# Tuning a minibinder against a peptidyl-prolyl cis-trans isomerase

The target is a peptidyl-prolyl cis-trans isomerase: MKVATISTNKGDIRLELFADKAPKTVANFEKLASEGFYDGLKFHRVIEDFMIQTGCPNGTGTGGPGYTFEDEFHPELKHSGPGVLSMANAGPNTNGSQFFITHVKTDWLDGKHSVFGQVIGDSQDVVDSIQQGDVMEKVSVTEE

The starting binder: KYYKAELIEVKPLSKLVKKVLVALLEDIANNGGNPEGANGVFLDELKAQLPDFDIDDYEYTVEEVEQ

The two are predicted to dock like this:
């Protein structure tokens, strides 16, 4: 099982990555994490009772890794509750580096944003404590 | 430089929809004012809550702030 650990100034967020059902999206995230791309980036958007968004290299929501890639949807992967890990975008087939984690079910996003993981353990409490301007101090992916 | 947006509300909006719309407008302001390629998460939320959503129907102010 591939696990992402996002170490923040508020604690660690641990996520299962769905490498079998979303292999392209997980591979992109893992590559960027291994390069230190996410280290030091802010949660530039936090909307209470909706989601937290991050992964922008300039911290303003206007940026990515210098490329985009196609949406990767799987019928079993839905925005079905809190703690869903999904790609932010600027419309169809514009995935880059930015992602969001849900506070609540957001199923109107199904088929529009590529789900690729979920929060595990008790770390939803950390997700729920994140405020705009909080920092991803380190992002790592391990096999567990 | 960082920009904040403030909505000049002419229609009643729910608390959540207002927050999302303000966030979308701020993201546009921080992207040089270009609404093309706007934040898809917020746009998809707004379209789900407001079937006839059109960003041009809303008035707002933008202010540069210290980050």
């Amino acid at each position: 099982m591939k696990v992402a650990t996002i170490s923040t100034n508020k604690g660690d967020i641990r996520l299962e990555l769905f490498a079998d059902k979303a292999p392209k999206t997980v591979a992109n995230f893992e590559k960027l994490a291994s390069e230190g791309f996410y280290d030091g980036l802010k949660f530039h958007r936090v909307i209470e009772d909706f989601m937290i968004q991050t992964g922008c290299p300039n911290g303003t929501g206007t940026g990515g890794p210098g490329y985009t890639f196609e949406d990767e949807f799987h019928p079993e992967l839905k925005h079905s509750g809190p703690g869903v890990l999904s790609m932010a975008n600027a419309g169809p087939n514009t995935n880059g580096s930015q992602f969001f984690i849900t506070h609540v079910k957001t199923d109107w996003l199904d088929g529009k944003h590529s789900v690729f993981g979920q929060v595990i353990g008790d770390s939803q409490d950390v997700v729920d404590s994140i405020q705009q301007g909080d920092v991803m101090e380190k992002v790592s992916v391990t096999e567990e | 430089k960082y920009y904040k947006a403030e909505l000049i509300e002419v229609k009643p909006l729910s608390k959540l929809v207002k927050k999302v719309l303000v966030a979308l407008l701020e993201d546009i302001a921080n992207n040089g004012g270009n609404p093309e390629g706007a934040n898809g998460v917020f746009l998809d939320e707004l379209k789900a809550q407001l079937p006839d959503f059109d960003i041009d129907d809303y008035e707002y102010t933008v202010e540069e702030v210290e980050q």

All structures and binding outcomes here are computer predictions, not measurements.

## 1. Asparagine 39 to aspartate

The binder's Asn39, in the loop before its second helix, hydrogen-bonds to the target's Gln53. With aspartate there, the candidate scores below the starting design and has no reliable pose. Aspartate keeps the shape but adds a charge and cannot donate a hydrogen bond, so this spot may prefer a neutral amide.

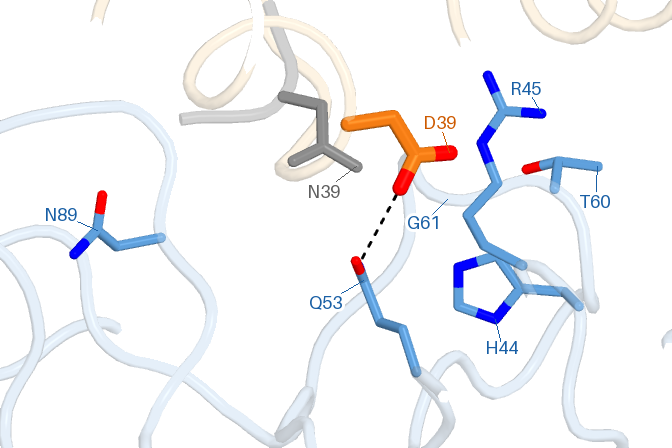
Asparagine 39 to aspartate near the target's Arg45, Gln53 and Asn89, with the old side chain gray, the new one orange and target residues blue. These views use one predicted model apiece and draw its polar contacts as dashes; some don't hold up in repeat predictions, and the text doesn't count them.

## 2. Glycine 37 to isoleucine

Gly37, in the same binder loop, only grazes the target's Ala90. The isoleucine version is expected to be a weaker binder than the starting design. Its placement is uncertain, perhaps because a greasy side chain that branches close to the backbone suits this loop poorly.

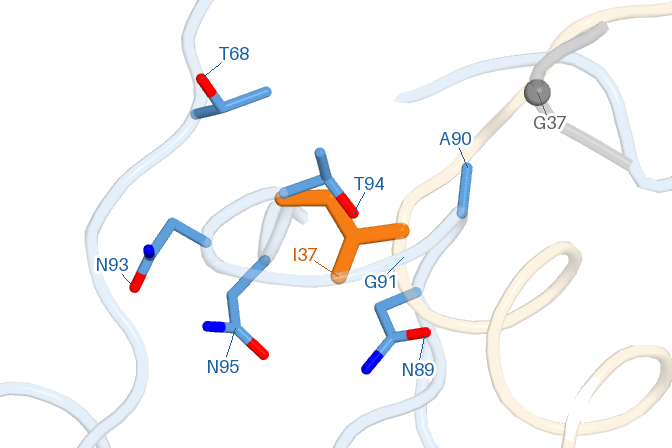
Glycine 37 to isoleucine, laid onto the earlier pose, near the target's Asn89, Ala90 and Gly91.

## 3. Tyrosine 2 to aspartate

On the binder's first strand, Tyr2 lightly brushes the target's Arg45 and Gln132. Aspartate scores below the starting design, which remains the current lead. No convincing complex emerges. Such faint contacts hardly explain this, though the ring may help support the binder's own fold.

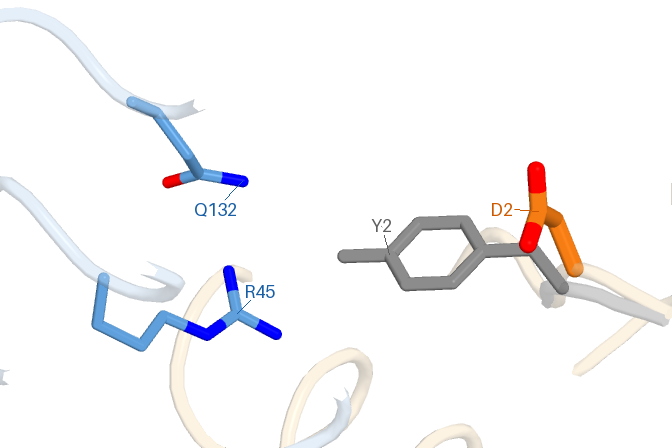
Tyrosine 2 to aspartate, overlaid on the earlier pose, with the target's Arg45 and Gln132.

## 4. Glutamate 26 to aspartate

Glu26, on the binder's first helix, lies against the target's Arg45 and forms a salt bridge with it. The swap scores about level with the current lead and is not kept.

The shorter acid scarcely reaches Arg45, and the binder's Ala23 loses its hold on that residue too. These contacts seem dispensable here, possibly because a negative charge still sits nearby.

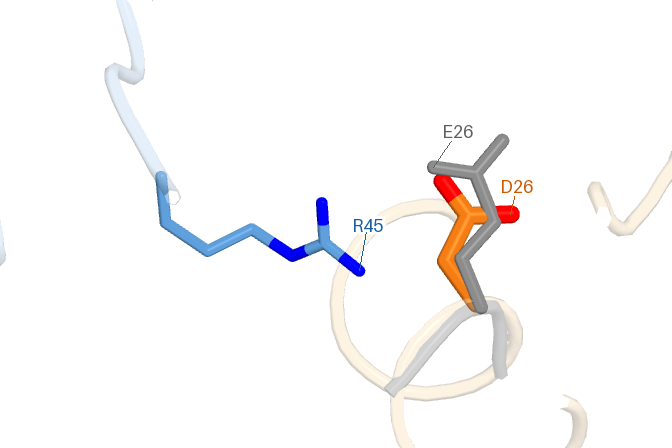
Glutamate 26 to aspartate beside the target's Arg45.

## 5. Asparagine 30 to methionine

Further along that helix, Asn30 makes only glancing contact with the target's Thr60 and Thr62. Methionine is expected to give a stronger binder, and this candidate becomes the current lead.

Met30 rests against Thr60. Threonine offers a methyl group as well as a hydroxyl, and a long, flexible, nonpolar side chain probably makes better use of that surface.

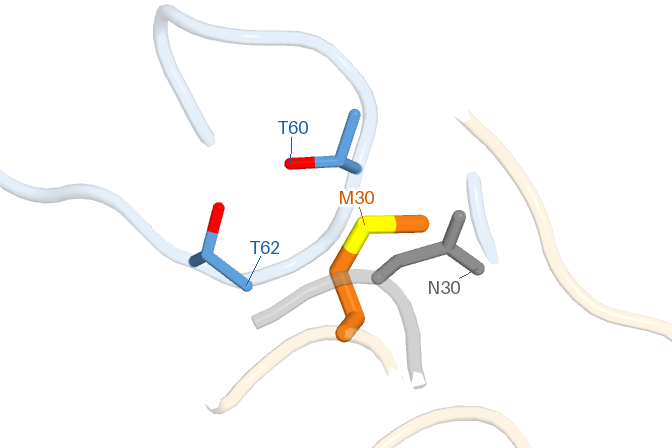
Asparagine 30 to methionine with the target's Thr60 and Thr62.

## 6. Aspartate 44 to glutamate

Asp44, on the binder's second helix, leans on the target's Lys112 and hydrogen-bonds to His113. Glutamate scores far below the current lead, with no dependable pose. Since the charge is unchanged, length is the likely problem: an extra carbon may push the acid beyond where His113 can meet it.

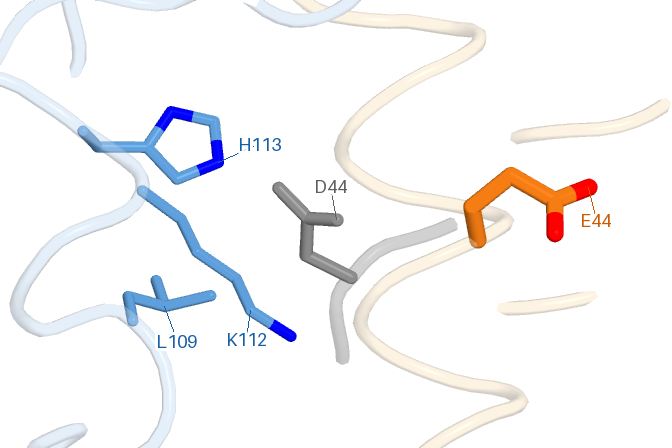
Aspartate 44 to glutamate, placed on the earlier pose, near the target's Leu109, Lys112 and His113.

## 7. Glutamine 49 to asparagine

The binder's Gln49, also on the second helix, just skims the target's Trp108. With asparagine, the candidate is expected to be a much weaker binder and cannot be placed with confidence. The small contact does not account for so large a drop. Asparagine favors helices less than glutamine does, so it may unsettle this one.

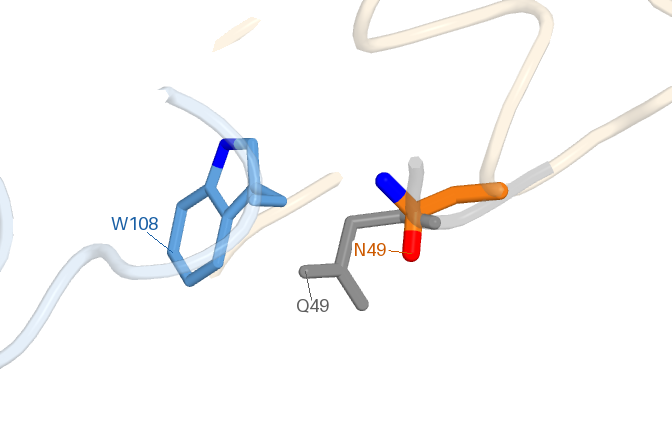
Glutamine 49 to asparagine near the target's Trp108.

## 8. Aspartate 27 to glutamine

Asp27, on the binder's first helix, forms a salt bridge with the target's Arg45. The neutral replacement scores below the current lead.

Gln27 instead hydrogen-bonds to the backbone of the target's Thr60 and touches Gly61. Meanwhile, the binder's Ala23 loses its backbone hydrogen bond to Arg45, and its Phe42 comes away from the target's Phe50 and Met51. The new contacts apparently cannot repay the lost charge and nonpolar packing.

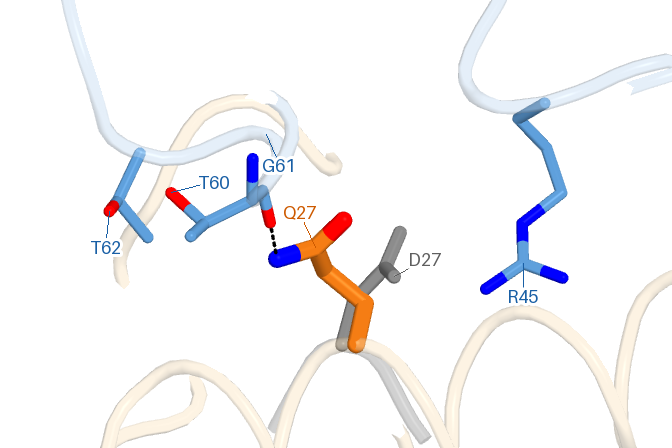
Aspartate 27 to glutamine among the target's Arg45, Thr60, Gly61 and Thr62.

## 9. Alanine 48 to isoleucine

Ala48, on the binder's second helix, sits against the target's Trp108. A weaker binder is expected from the isoleucine swap.

Ile48 still meets Trp108, but the binder shifts. Its Lys19 gains a salt bridge to the target's Asp49, while Met30 leaves Thr60, and Ala23 and Glu26 lose their polar links to Arg45. Extra bulk on one helix seems to pull the other out of position.

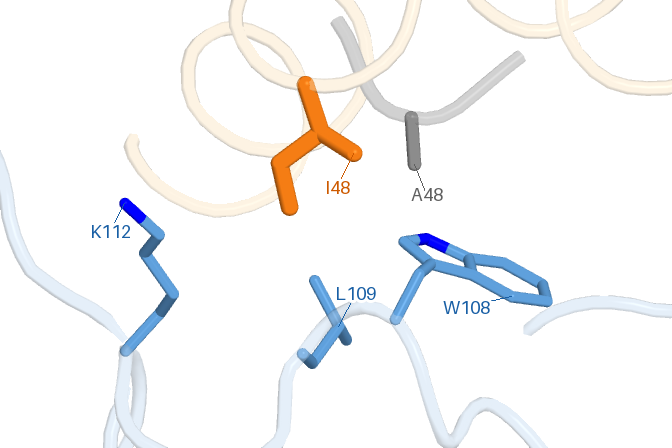
Alanine 48 to isoleucine with the target's Trp108, Leu109 and Lys112.

## 10. Glutamate 26 to tyrosine

In the current lead, the binder's Glu26 still pairs with the target's Arg45. The tyrosine candidate scores far below that design, and its pose is unresolved. Aspartate was tolerated here, so losing the salt bridge alone is an unlikely explanation. Removing the charge while adding a large ring may be too much.

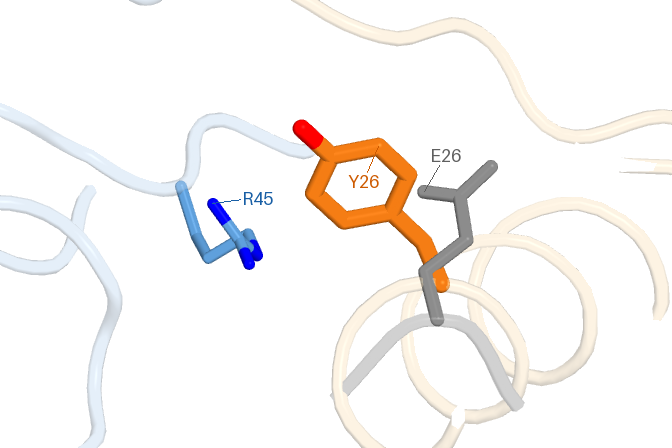
Glutamate 26 to tyrosine next to the target's Arg45.

## 11. Asparagine 31 to histidine

At the end of the binder's first helix, Asn31 is now only faintly in touch with the target's Thr62. Histidine scores above the current lead and is carried forward.

His31 lies against Thr62 and hydrogen-bonds to the backbone of Gly61. Its ring offers both a flat face and polar nitrogens, a plausible match for a target loop with small side chains and an accessible backbone.

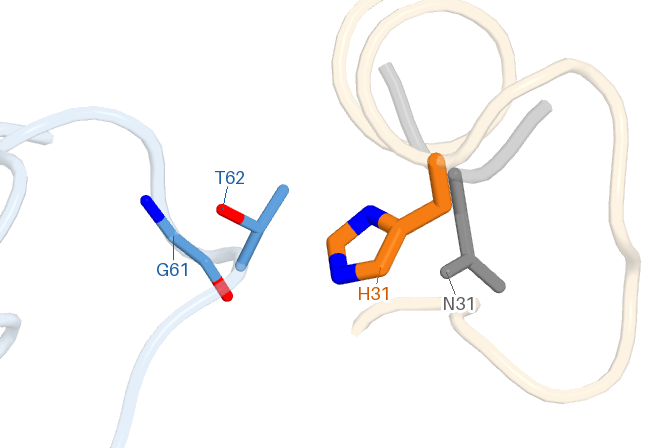
Asparagine 31 to histidine with the target's Gly61 and Thr62.

## 12. Glutamate 45 to methionine

Glu45, on the binder's second helix, contacts the target's Phe50 and Trp108 and hydrogen-bonds to the latter. This candidate is expected to be a stronger binder and takes over as the current lead.

Met45 gives up the hydrogen bond but stays against both rings. Elsewhere, the binder's Val20 settles onto the target's Ile47, and Glu26 onto Arg45. Methionine likely suits this aromatic patch because it covers it without the cost of drawing a charge out of water.

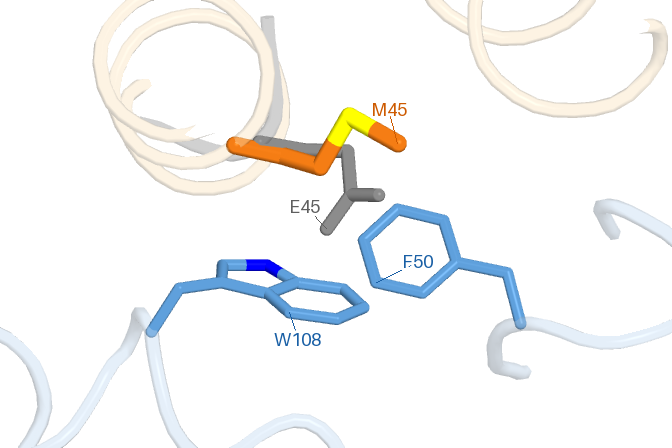
Glutamate 45 to methionine against the target's Phe50 and Trp108.

## 13. Glycine 37 to lysine

The binder's Gly37 still has just a slight contact with the target's Ala90. Lysine there scores above the current lead, so the swap stays.

Lys37 itself does no more than graze Ala90. The backbone of the binder's Gly40 gains a hydrogen bond to the target's His113, while Arg45 loses its hydrogen bond with Ala23, its packing with Glu26 and its salt bridge with Asp27. Any benefit looks indirect. Unlike isoleucine, lysine is unbranched and comfortable in water, which may let the loop settle differently.

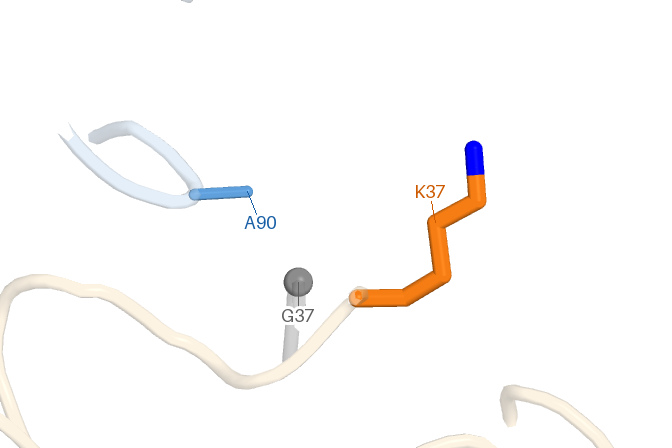
Glycine 37 to lysine near the target's Ala90.

## 14. Glutamate 26 to glycine

The binder's Glu26 has kept its salt bridge to the target's Arg45. Removing the side chain gives a candidate that is expected to be a weaker binder than the current lead.

Gly26 hardly touches Arg45, although Ala23 and Asp27 recover their polar links to it. The binder's Lys19 and Val20 leave the target's Ile47, and Gly40 loses its bond to His113. Glycine may loosen the helix, and the results at this position together suggest a preference for an acid.

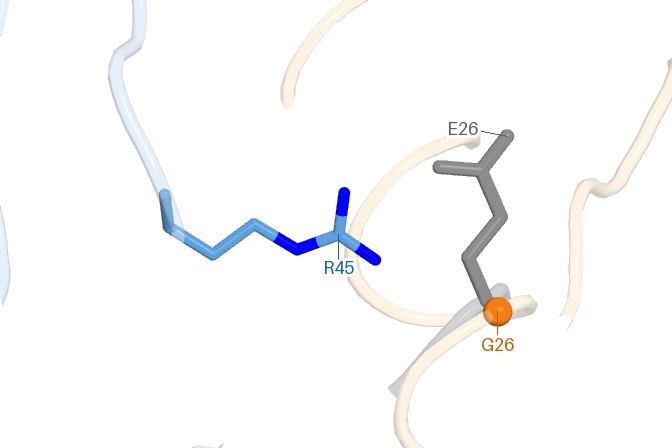
Glutamate 26 to glycine beside the target's Arg45.

## 15. Leucine 16 to serine

Leu16, early in the binder's first helix, presses against the target's Phe50. Serine scores below the current lead.

Ser16 makes no lasting contact, and the binder's Lys19 slips off the target's Ile47. Ala23 regains its hydrogen bond to Arg45 and Val41 meets the target's Met51, but that evidently falls short. A small polar side chain probably leaves part of Phe50 uncovered.

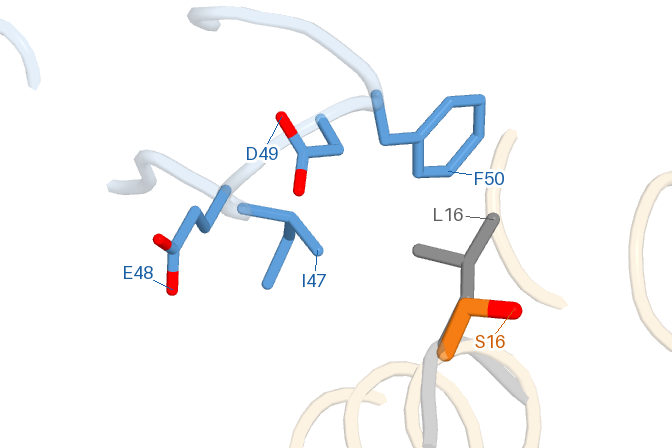
Leucine 16 to serine near the target's Ile47, Glu48, Asp49 and Phe50.

## 16. Glutamate 36 to arginine

Glu36, in the binder's loop, has only marginal contact with the target's Ala90. Reversing its charge scores about the same as the current lead, and the swap is not adopted. Arg36 is equally detached, suggesting that this position mostly faces water.

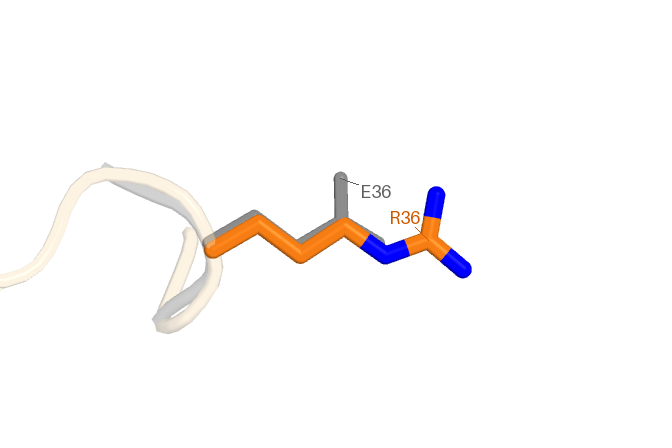
Glutamate 36 to arginine, with no target residue close enough to be drawn.

## What this target wants

The best design is candidate 13, which carries Met30, His31, Lys37 and Met45. It scores far above the starting design, and its interface is predicted with confidence.

Its sequence: KYYKAELIEVKPLSKLVKKVLVALLEDIAMHGGNPEKANGVFLDMLKAQLPDFDIDDYEYTVEEVEQ

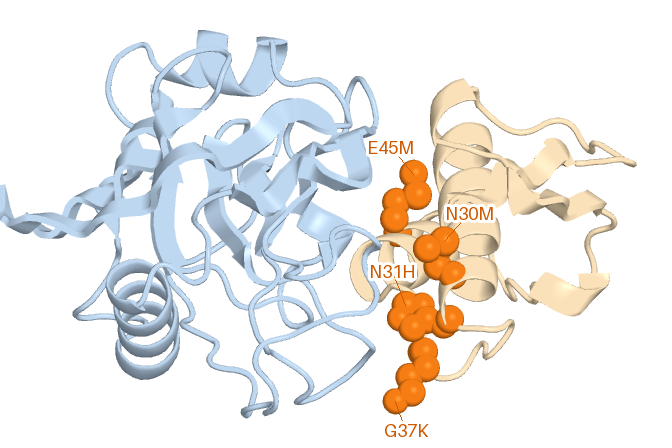
The final complex, with the target pale blue, the binder pale orange and side chains that differ from the start as orange spheres.

The predictions favor nonpolar cover around the target's Phe50, supplied by the binder's Leu16, Val20, Val41, Phe42 and Met45. Val41 also reaches the target's Ala88, Phe100 and His113, and Phe42 reaches Arg45, Ile47 and Met51, though neither binder position was varied. Against the target's Trp108, a flexible methionine at binder position 45 and a small alanine at 48 are preferred.

Around that core, the favored polar contacts look precise: a neutral asparagine at binder position 39 for the target's Gln53, a short aspartate at 44 for His113, and an acid at 26 near Arg45. In the final model, the binder's Gly40 backbone also bonds to the target's Asn89 and His113, Lys19 pairs with Glu48, and Tyr2 bonds to Lys42. At the edge, methionine at 30 and histidine at 31 suit the target's Thr60 and Thr62, while the binder's loop does well with lysine at 37.

The predictions argue against isoleucine at binder positions 37 and 48, serine at 16, glutamine at 27, and tyrosine or glycine at 26. They also warn against assuming that a peripheral or similar-looking swap is safe: aspartate at 2 or 39, glutamate at 44 and asparagine at 49 each leave the binder without a trustworthy pose.